# Nanobody mutations against a Cro/Cl family transcriptional regulator

Target, a Cro/Cl family transcriptional regulator from Bacillota: MLNHKMKIARMEKGYTQQQLAQKIGITRQTISLIEKGAYNPSLKLCMEICYELEKTLDQLFWIDKEGD

Starting nanobody, numbered sequentially along the chain: QVQLVESGGGLVQAGGSLRLSCAVSGRTEYIETAGWFRQAPGKEREFVAGILWDDDFTYVADSAKGRFTISRDNAKNSVYLQMDSLKPEDTALYYCAAWLDDDYVDDPALRNYLYWGQGTQVTVSS

All structures and outcomes here were computed rather than measured, so they are plausible but unconfirmed predictions.

## Trial 1: D54E

Asp54, in the nanobody's CDR2, had no stable contact with the target. With D54E, predicted binding was stronger, and this design became the baseline. Glu54 kept the negative charge and added a methylene, but only grazed the target's Leu2, too little contact to explain the gain.

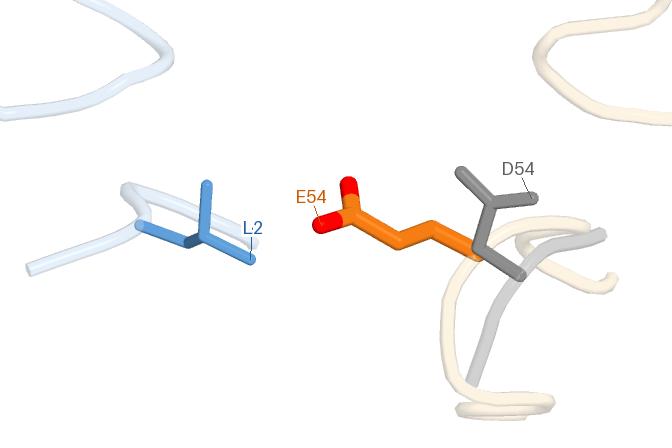
D54E near the target's Leu2, with the old side chain in gray, the new one in orange and target residues in blue. Only one of the repeated predictions is pictured each time, with dashes for its possible hydrogen bonds; the discussion ignores those that don't recur across predictions.

## Trial 2: Y113F

Y113F removed the hydroxyl from Tyr113, a CDR3 residue resting against the target's Thr16. Predicted binding was essentially unchanged, and the baseline stayed. Phe113 only brushed Thr16, while the nanobody's Trp99 gained contact with target Gly14 and its Glu32 lost a salt bridge to target Arg10. The hydroxyl appeared dispensable.

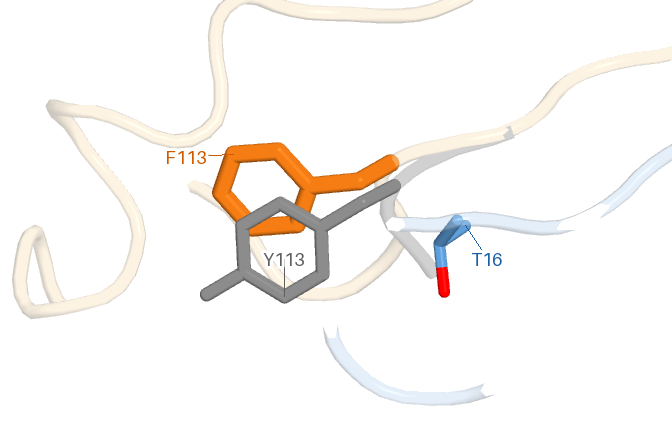
Y113F with the target's Thr16.

## Trial 3: L52I

Leu52, in CDR2, lay against the target's His4 and was exchanged for its isomer in L52I. The result was a large predicted gain, and Ile52 joined Glu54 in the baseline.

Ile52 touched Lys7 and Ile8 as well as His4, all on one target helix. The nanobody's Asp55 also settled against His4, and its Trp99 against target Gly14 and Thr16, although its Tyr59 lost a hydrogen bond to target Glu12. Isoleucine branches closer to the backbone than leucine, which probably placed its nonpolar bulk more snugly against the helix.

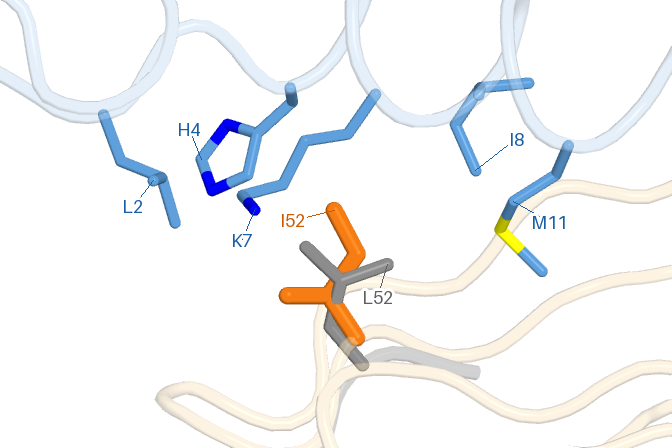
L52I with the target's His4, Lys7, Ile8 and neighboring residues.

## Trial 4: F57K

F57K put a flexible, positively charged chain in place of Phe57, whose ring in CDR2 leaned on the target's His4. The mutant was predicted to bind far worse and was dropped. Lys57 still reached His4, but the nanobody's Asp55 no longer packed there. Lysine probably made a poor substitute for a flat ring against the histidine.

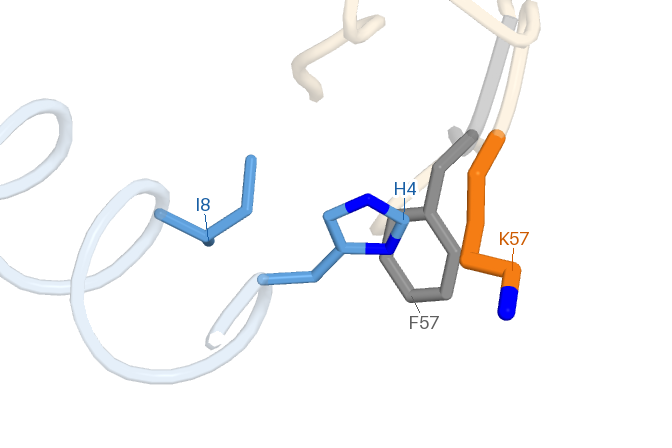
F57K with the target's His4 and Ile8.

## Trial 5: W99L and D102M

Two CDR3 residues changed together, through W99L and D102M. Trp99 had covered the target's Met11, Gly14 and Thr16 and hydrogen-bonded to the backbone of Tyr15, while Asp102 had formed a salt bridge with target Arg28. The pair was computed to be unfavorable and was not kept.

Leu99 retained Met11 and Thr16 but lost Gly14 and, lacking the indole NH, the hydrogen bond. Met102 lay against Arg28 with no charge to pair with it. The nanobody's Thr33 and Phe47 also came away from Met11. Either mutation could have caused the loss.

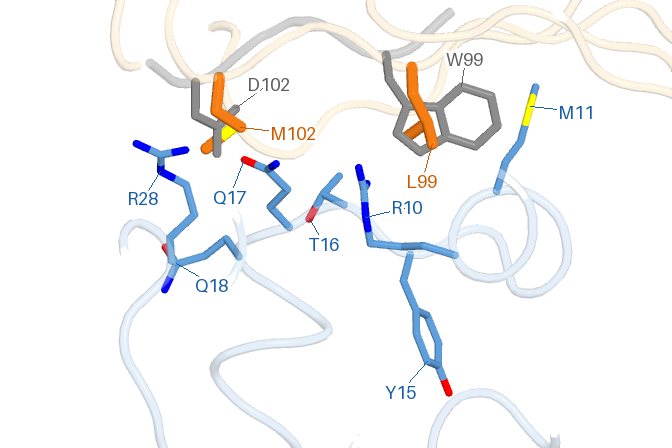
W99L and D102M with target residues including Met11, Tyr15, Thr16 and Arg28.

## Trial 6: D103L

Asp103, in CDR3, formed salt bridges with the target's Arg28 and Lys36 and a hydrogen bond with its Ser32. D103L made this side chain nonpolar. Predicted binding hardly moved, so the baseline kept Asp103.

Leu103 held only a backbone hydrogen bond to Arg28, while the nanobody's Glu32 found a hydrogen bond to target Gln17. The salt bridges may have been worth little overall, as often happens when charged groups must shed water to pair.

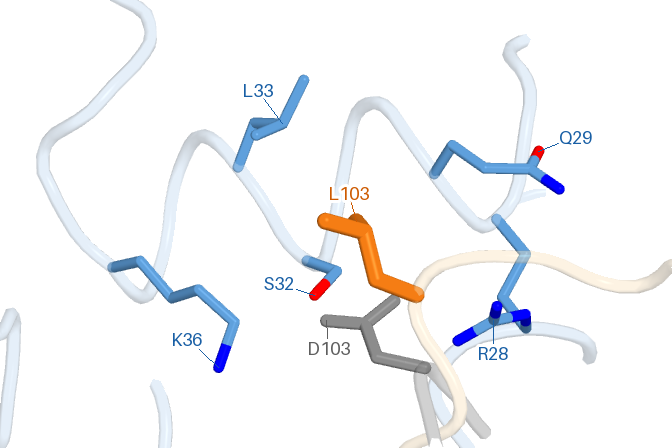
D103L with target residues including Arg28, Ser32 and Lys36.

## Trial 7: I52F and F57L

I52F and F57L moved an aromatic ring within CDR2. Ile52 had sat against the target's His4, Lys7 and Ile8, and Phe57 against His4. Predicted binding was much weaker, and both mutations were discarded.

Phe52 extended to target Met11, and Leu57 still met His4. However, the nanobody's Asp55 lost its hydrogen bond to His4, and its Glu32 lost the salt bridge to target Arg10. Extra bulk at 52, the missing ring at 57, or both may have disturbed the fit.

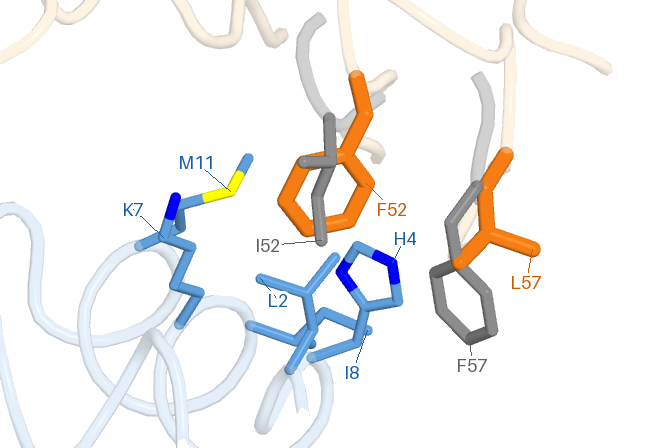
I52F and F57L with target residues including His4, Lys7, Ile8 and Met11.

## Trial 8: G35L

Gly35, at the end of CDR1, made only glancing contact with the target's Met11. G35L gave it a branched side chain. This was computed to be highly unfavorable and was set aside. The mutant could not be placed on the target with confidence, so its contacts were unknown. There may simply have been no room for leucine beside Met11.

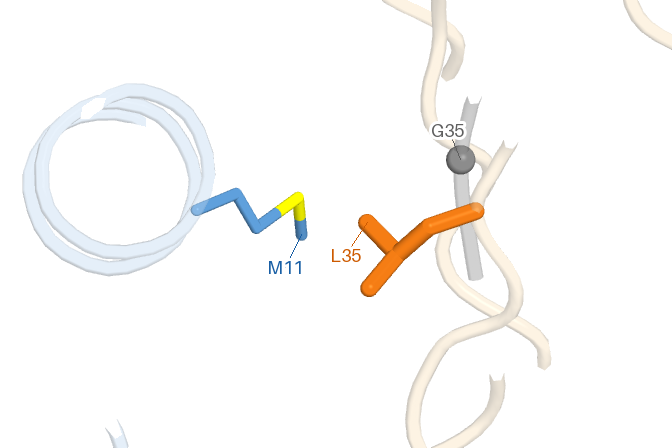
G35L with the target's Met11.

## Trial 9: I52A

I52A trimmed Ile52, the CDR2 residue spanning the target's His4, Lys7 and Ile8, to a methyl group. A large predicted loss followed, and isoleucine stayed. Ala52 hardly reached His4 and gave up Lys7 and Ile8. Together with the leucine result, this suggested that the site needed enough nonpolar volume in a suitable shape.

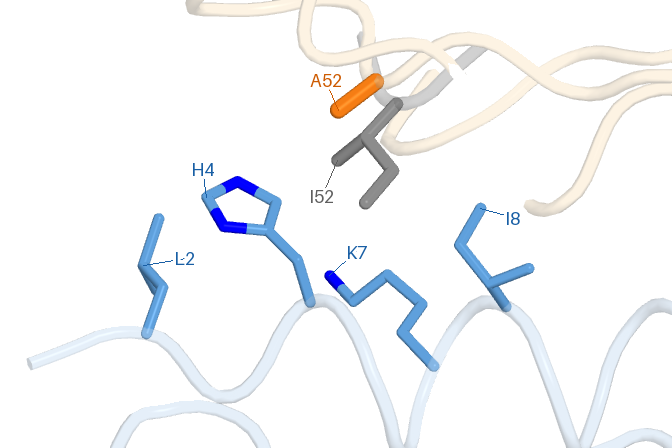
I52A with the target's Leu2, His4, Lys7 and Ile8.

## Trial 10: E32W and F57N

Glu32, in CDR1, formed salt bridges with the target's Lys7 and Arg10 while lying near the like-charged target Glu35. E32W was combined with F57N, which replaced the CDR2 ring on target His4. The design was predicted to bind much worse, and the baseline stood.

The nanobody shifted on the target. Trp32 rested on Lys7 without the salt bridges, Asn57 had no lasting contact, and the nanobody's Ile52 left His4 and Lys7. Any relief of repulsion from Glu35 was apparently outweighed, though the two mutations' effects could not be separated.

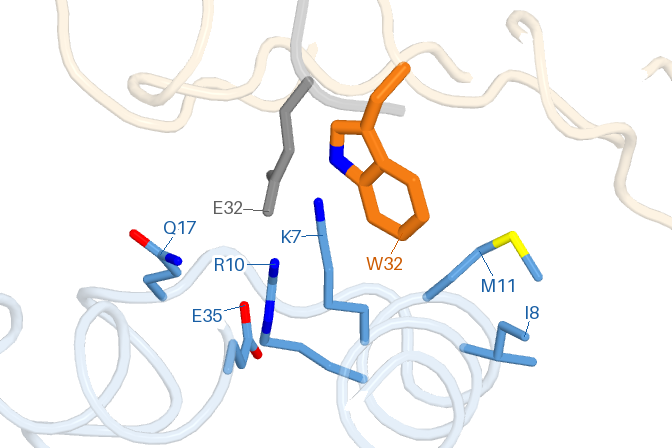
E32W with target residues including Lys7, Arg10 and Glu35.

## Trial 11: D55P and Y113H

D55P replaced Asp55, which packed against and hydrogen-bonded to the target's His4 from CDR2. Alongside it, Y113H changed a CDR3 residue that by now only skimmed target Thr16. The pair was computed to be roughly neutral and was not adopted.

Pro55 lacked the hydrogen bond but lay against target Leu2 and His4, and His113 remained marginal. Proline's nonpolar contact may have made up for the lost bond, although opposing effects of the two mutations were also possible.

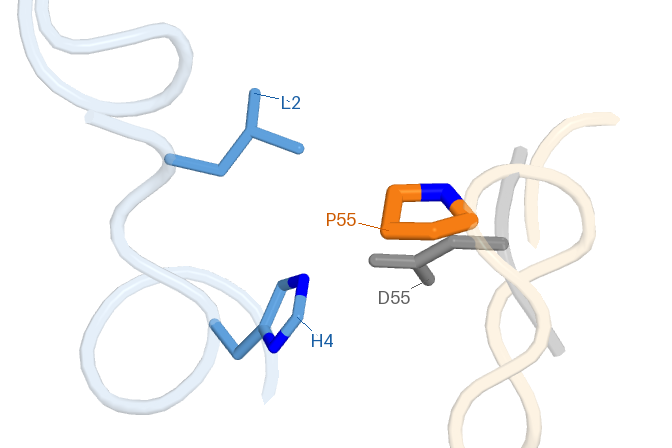
D55P with the target's Leu2 and His4.

## Trial 12: D103W

D103W placed a large indole where CDR3's Asp103 had engaged the target's Arg28, Ser32 and Lys36. There was no clear predicted gain or loss, and the baseline was retained. Trp103 made no persistent target contact, but the nanobody's Asp101 took up a salt bridge with Arg28. As with leucine, the interface seemed able to rearrange and do without Asp103.

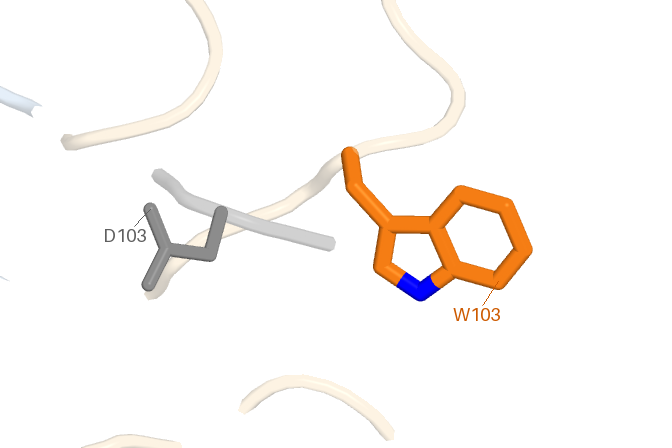
D103W with the old nanobody laid onto the new pose, and no target residue close enough to be drawn.

## Trial 13: A34M

Ala34, in CDR1, was just within reach of the target's Met11, and A34M lengthened it. Predicted binding was weaker, so alanine remained. Met34 touched Met11 no more than alanine had. The contacts did not explain the loss, though crowding within the nanobody was one possibility.

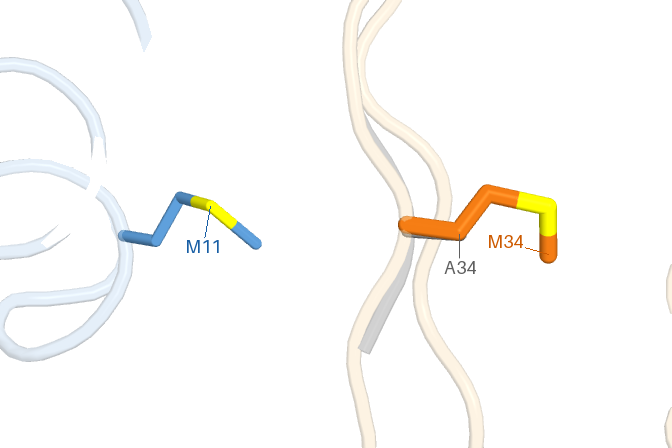
A34M with the target's Met11.

## Trial 14: E54V

E54V swapped Glu54, which grazed the target's Leu2 from CDR2, for a short nonpolar residue. The mutant was predicted to bind about as well as the baseline, which kept glutamate. Val54 likewise only skimmed Leu2. Neither charge nor length seemed necessary here, so the earlier gain may have come from removing aspartate.

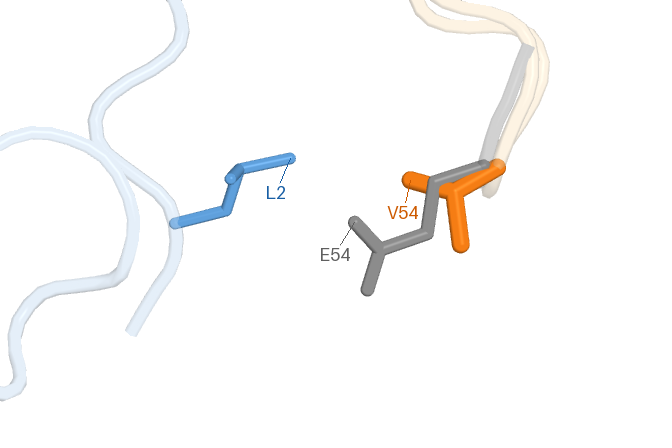
E54V with the target's Leu2.

## Trial 15: F57I

F57I exchanged the CDR2 ring on the target's His4 for a branched aliphatic group. It brought a large predicted loss and was not carried forward. Ile57 still contacted His4, but the nanobody's Asp55 stopped packing there, as it had with Lys57. Hydrophobicity alone was apparently insufficient, which pointed to the ring's flat shape.

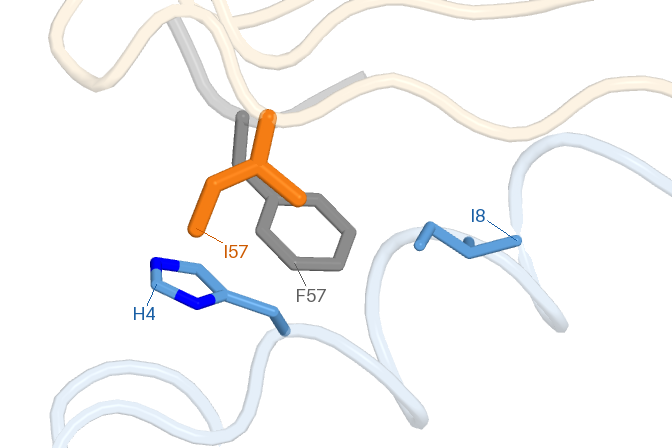
F57I with the target's His4 and Ile8.

## Trial 16: D55N

D55N turned the carboxylate of Asp55, CDR2's hydrogen-bond partner for the target's His4, into a neutral amide. Predicted binding was far weaker, and aspartate was kept.

Asn55 preserved the hydrogen bond but no longer packed against His4, and the nanobody's Ile52 lost target Ile8. Lost charge was an incomplete explanation, since uncharged proline had been tolerated alongside Y113H. Aspartate and proline both packed on His4, so close fit may have mattered more than the bond.

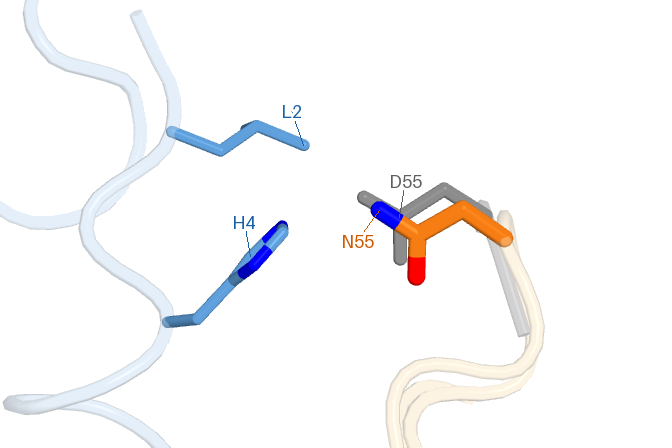
D55N with the target's Leu2 and His4.

## Trial 17: F57Y and D102E

F57Y added a hydroxyl to the CDR2 ring on the target's His4. D102E lengthened the CDR3 acid that formed a salt bridge with target Arg28. Together they were computed to be favorable, and both entered the baseline.

Tyr57 lay against target Ile8 as well as His4. Glu102 no longer formed the salt bridge, but packed on target Thr16, Gln17 and Arg28 and hydrogen-bonded to the backbone of Gln17 and Gln18. Backbone NH groups at the start of a helix suit a carboxylate, and glutamate's extra reach probably brought them within range. Neither mutation was tried alone, so the gain belonged to the pair.

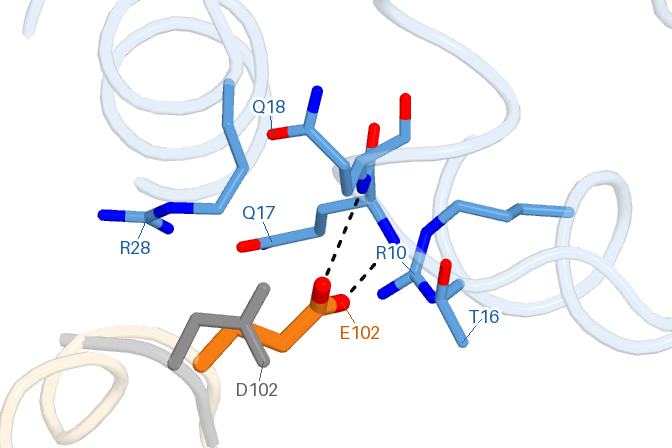
D102E with target residues including Thr16, Gln17, Gln18 and Arg28.

## Trial 18: Y57S and W99E

Y57S and W99E each replaced an aromatic residue. Tyr57 had covered the target's His4 and Ile8 from CDR2, while CDR3's Trp99 had lain on target Met11 and Gly14 and hydrogen-bonded to the Tyr15 backbone. The design was predicted to bind far worse and was dropped.

Ser57 scarcely reached His4. Glu99 formed a salt bridge with target Arg10, but the nanobody's Glu32 lost its own to that residue. Trading one salt bridge for another probably could not offset the lost aromatic surface, though each mutation's share was unknown.

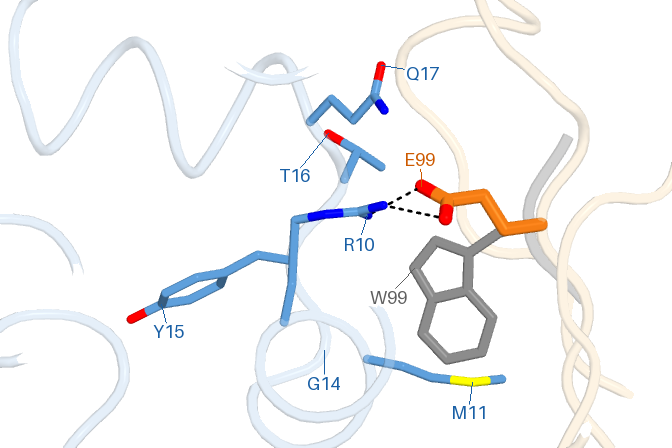
W99E with target residues including Arg10, Met11, Gly14 and Tyr15.

## What the predictions favor

The best design came from trial 17 and carried L52I, D54E, F57Y and D102E. It had a confidently modelled interface and was predicted to bind far better than the starting nanobody.

Final sequence: QVQLVESGGGLVQAGGSLRLSCAVSGRTEYIETAGWFRQAPGKEREFVAGIIWEDDYTYVADSAKGRFTISRDNAKNSVYLQMDSLKPEDTALYYCAAWLDEDYVDDPALRNYLYWGQGTQVTVSS

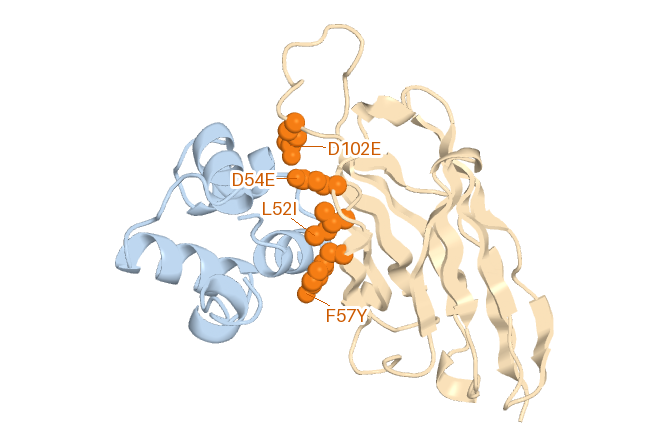
The whole final complex, with the target in pale blue, the nanobody in pale orange and side chains that differ from the start as orange spheres.

The predictions favor a close CDR2 fit against the target's His4, Lys7 and Ile8. That means isoleucine at nanobody position 52, an aromatic ring at 57, and a residue at 55 that packs on His4, such as aspartate. Tyr59 in the nanobody adds further cover for Ile8.

Around the target's Met11, the favored design keeps Thr33, framework Phe47 and Trp99, whose indole also bonds to the target's Tyr15 backbone. It pairs Glu32 with target Lys7 and Arg10 and directs Glu102 at the backbone of target Gln17 and Gln18. Positions 32, 99 and 102 changed only alongside others, so their individual importance is less certain.

Nanobody positions 54, 103 and 113 appear more tolerant, despite Asp103's salt bridges, although glutamate is favored over aspartate at 54. The predictions argue against shrinking position 52, removing the ring at 57, placing asparagine at 55, or putting bulky side chains on Ala34 and Gly35 near the target's Met11.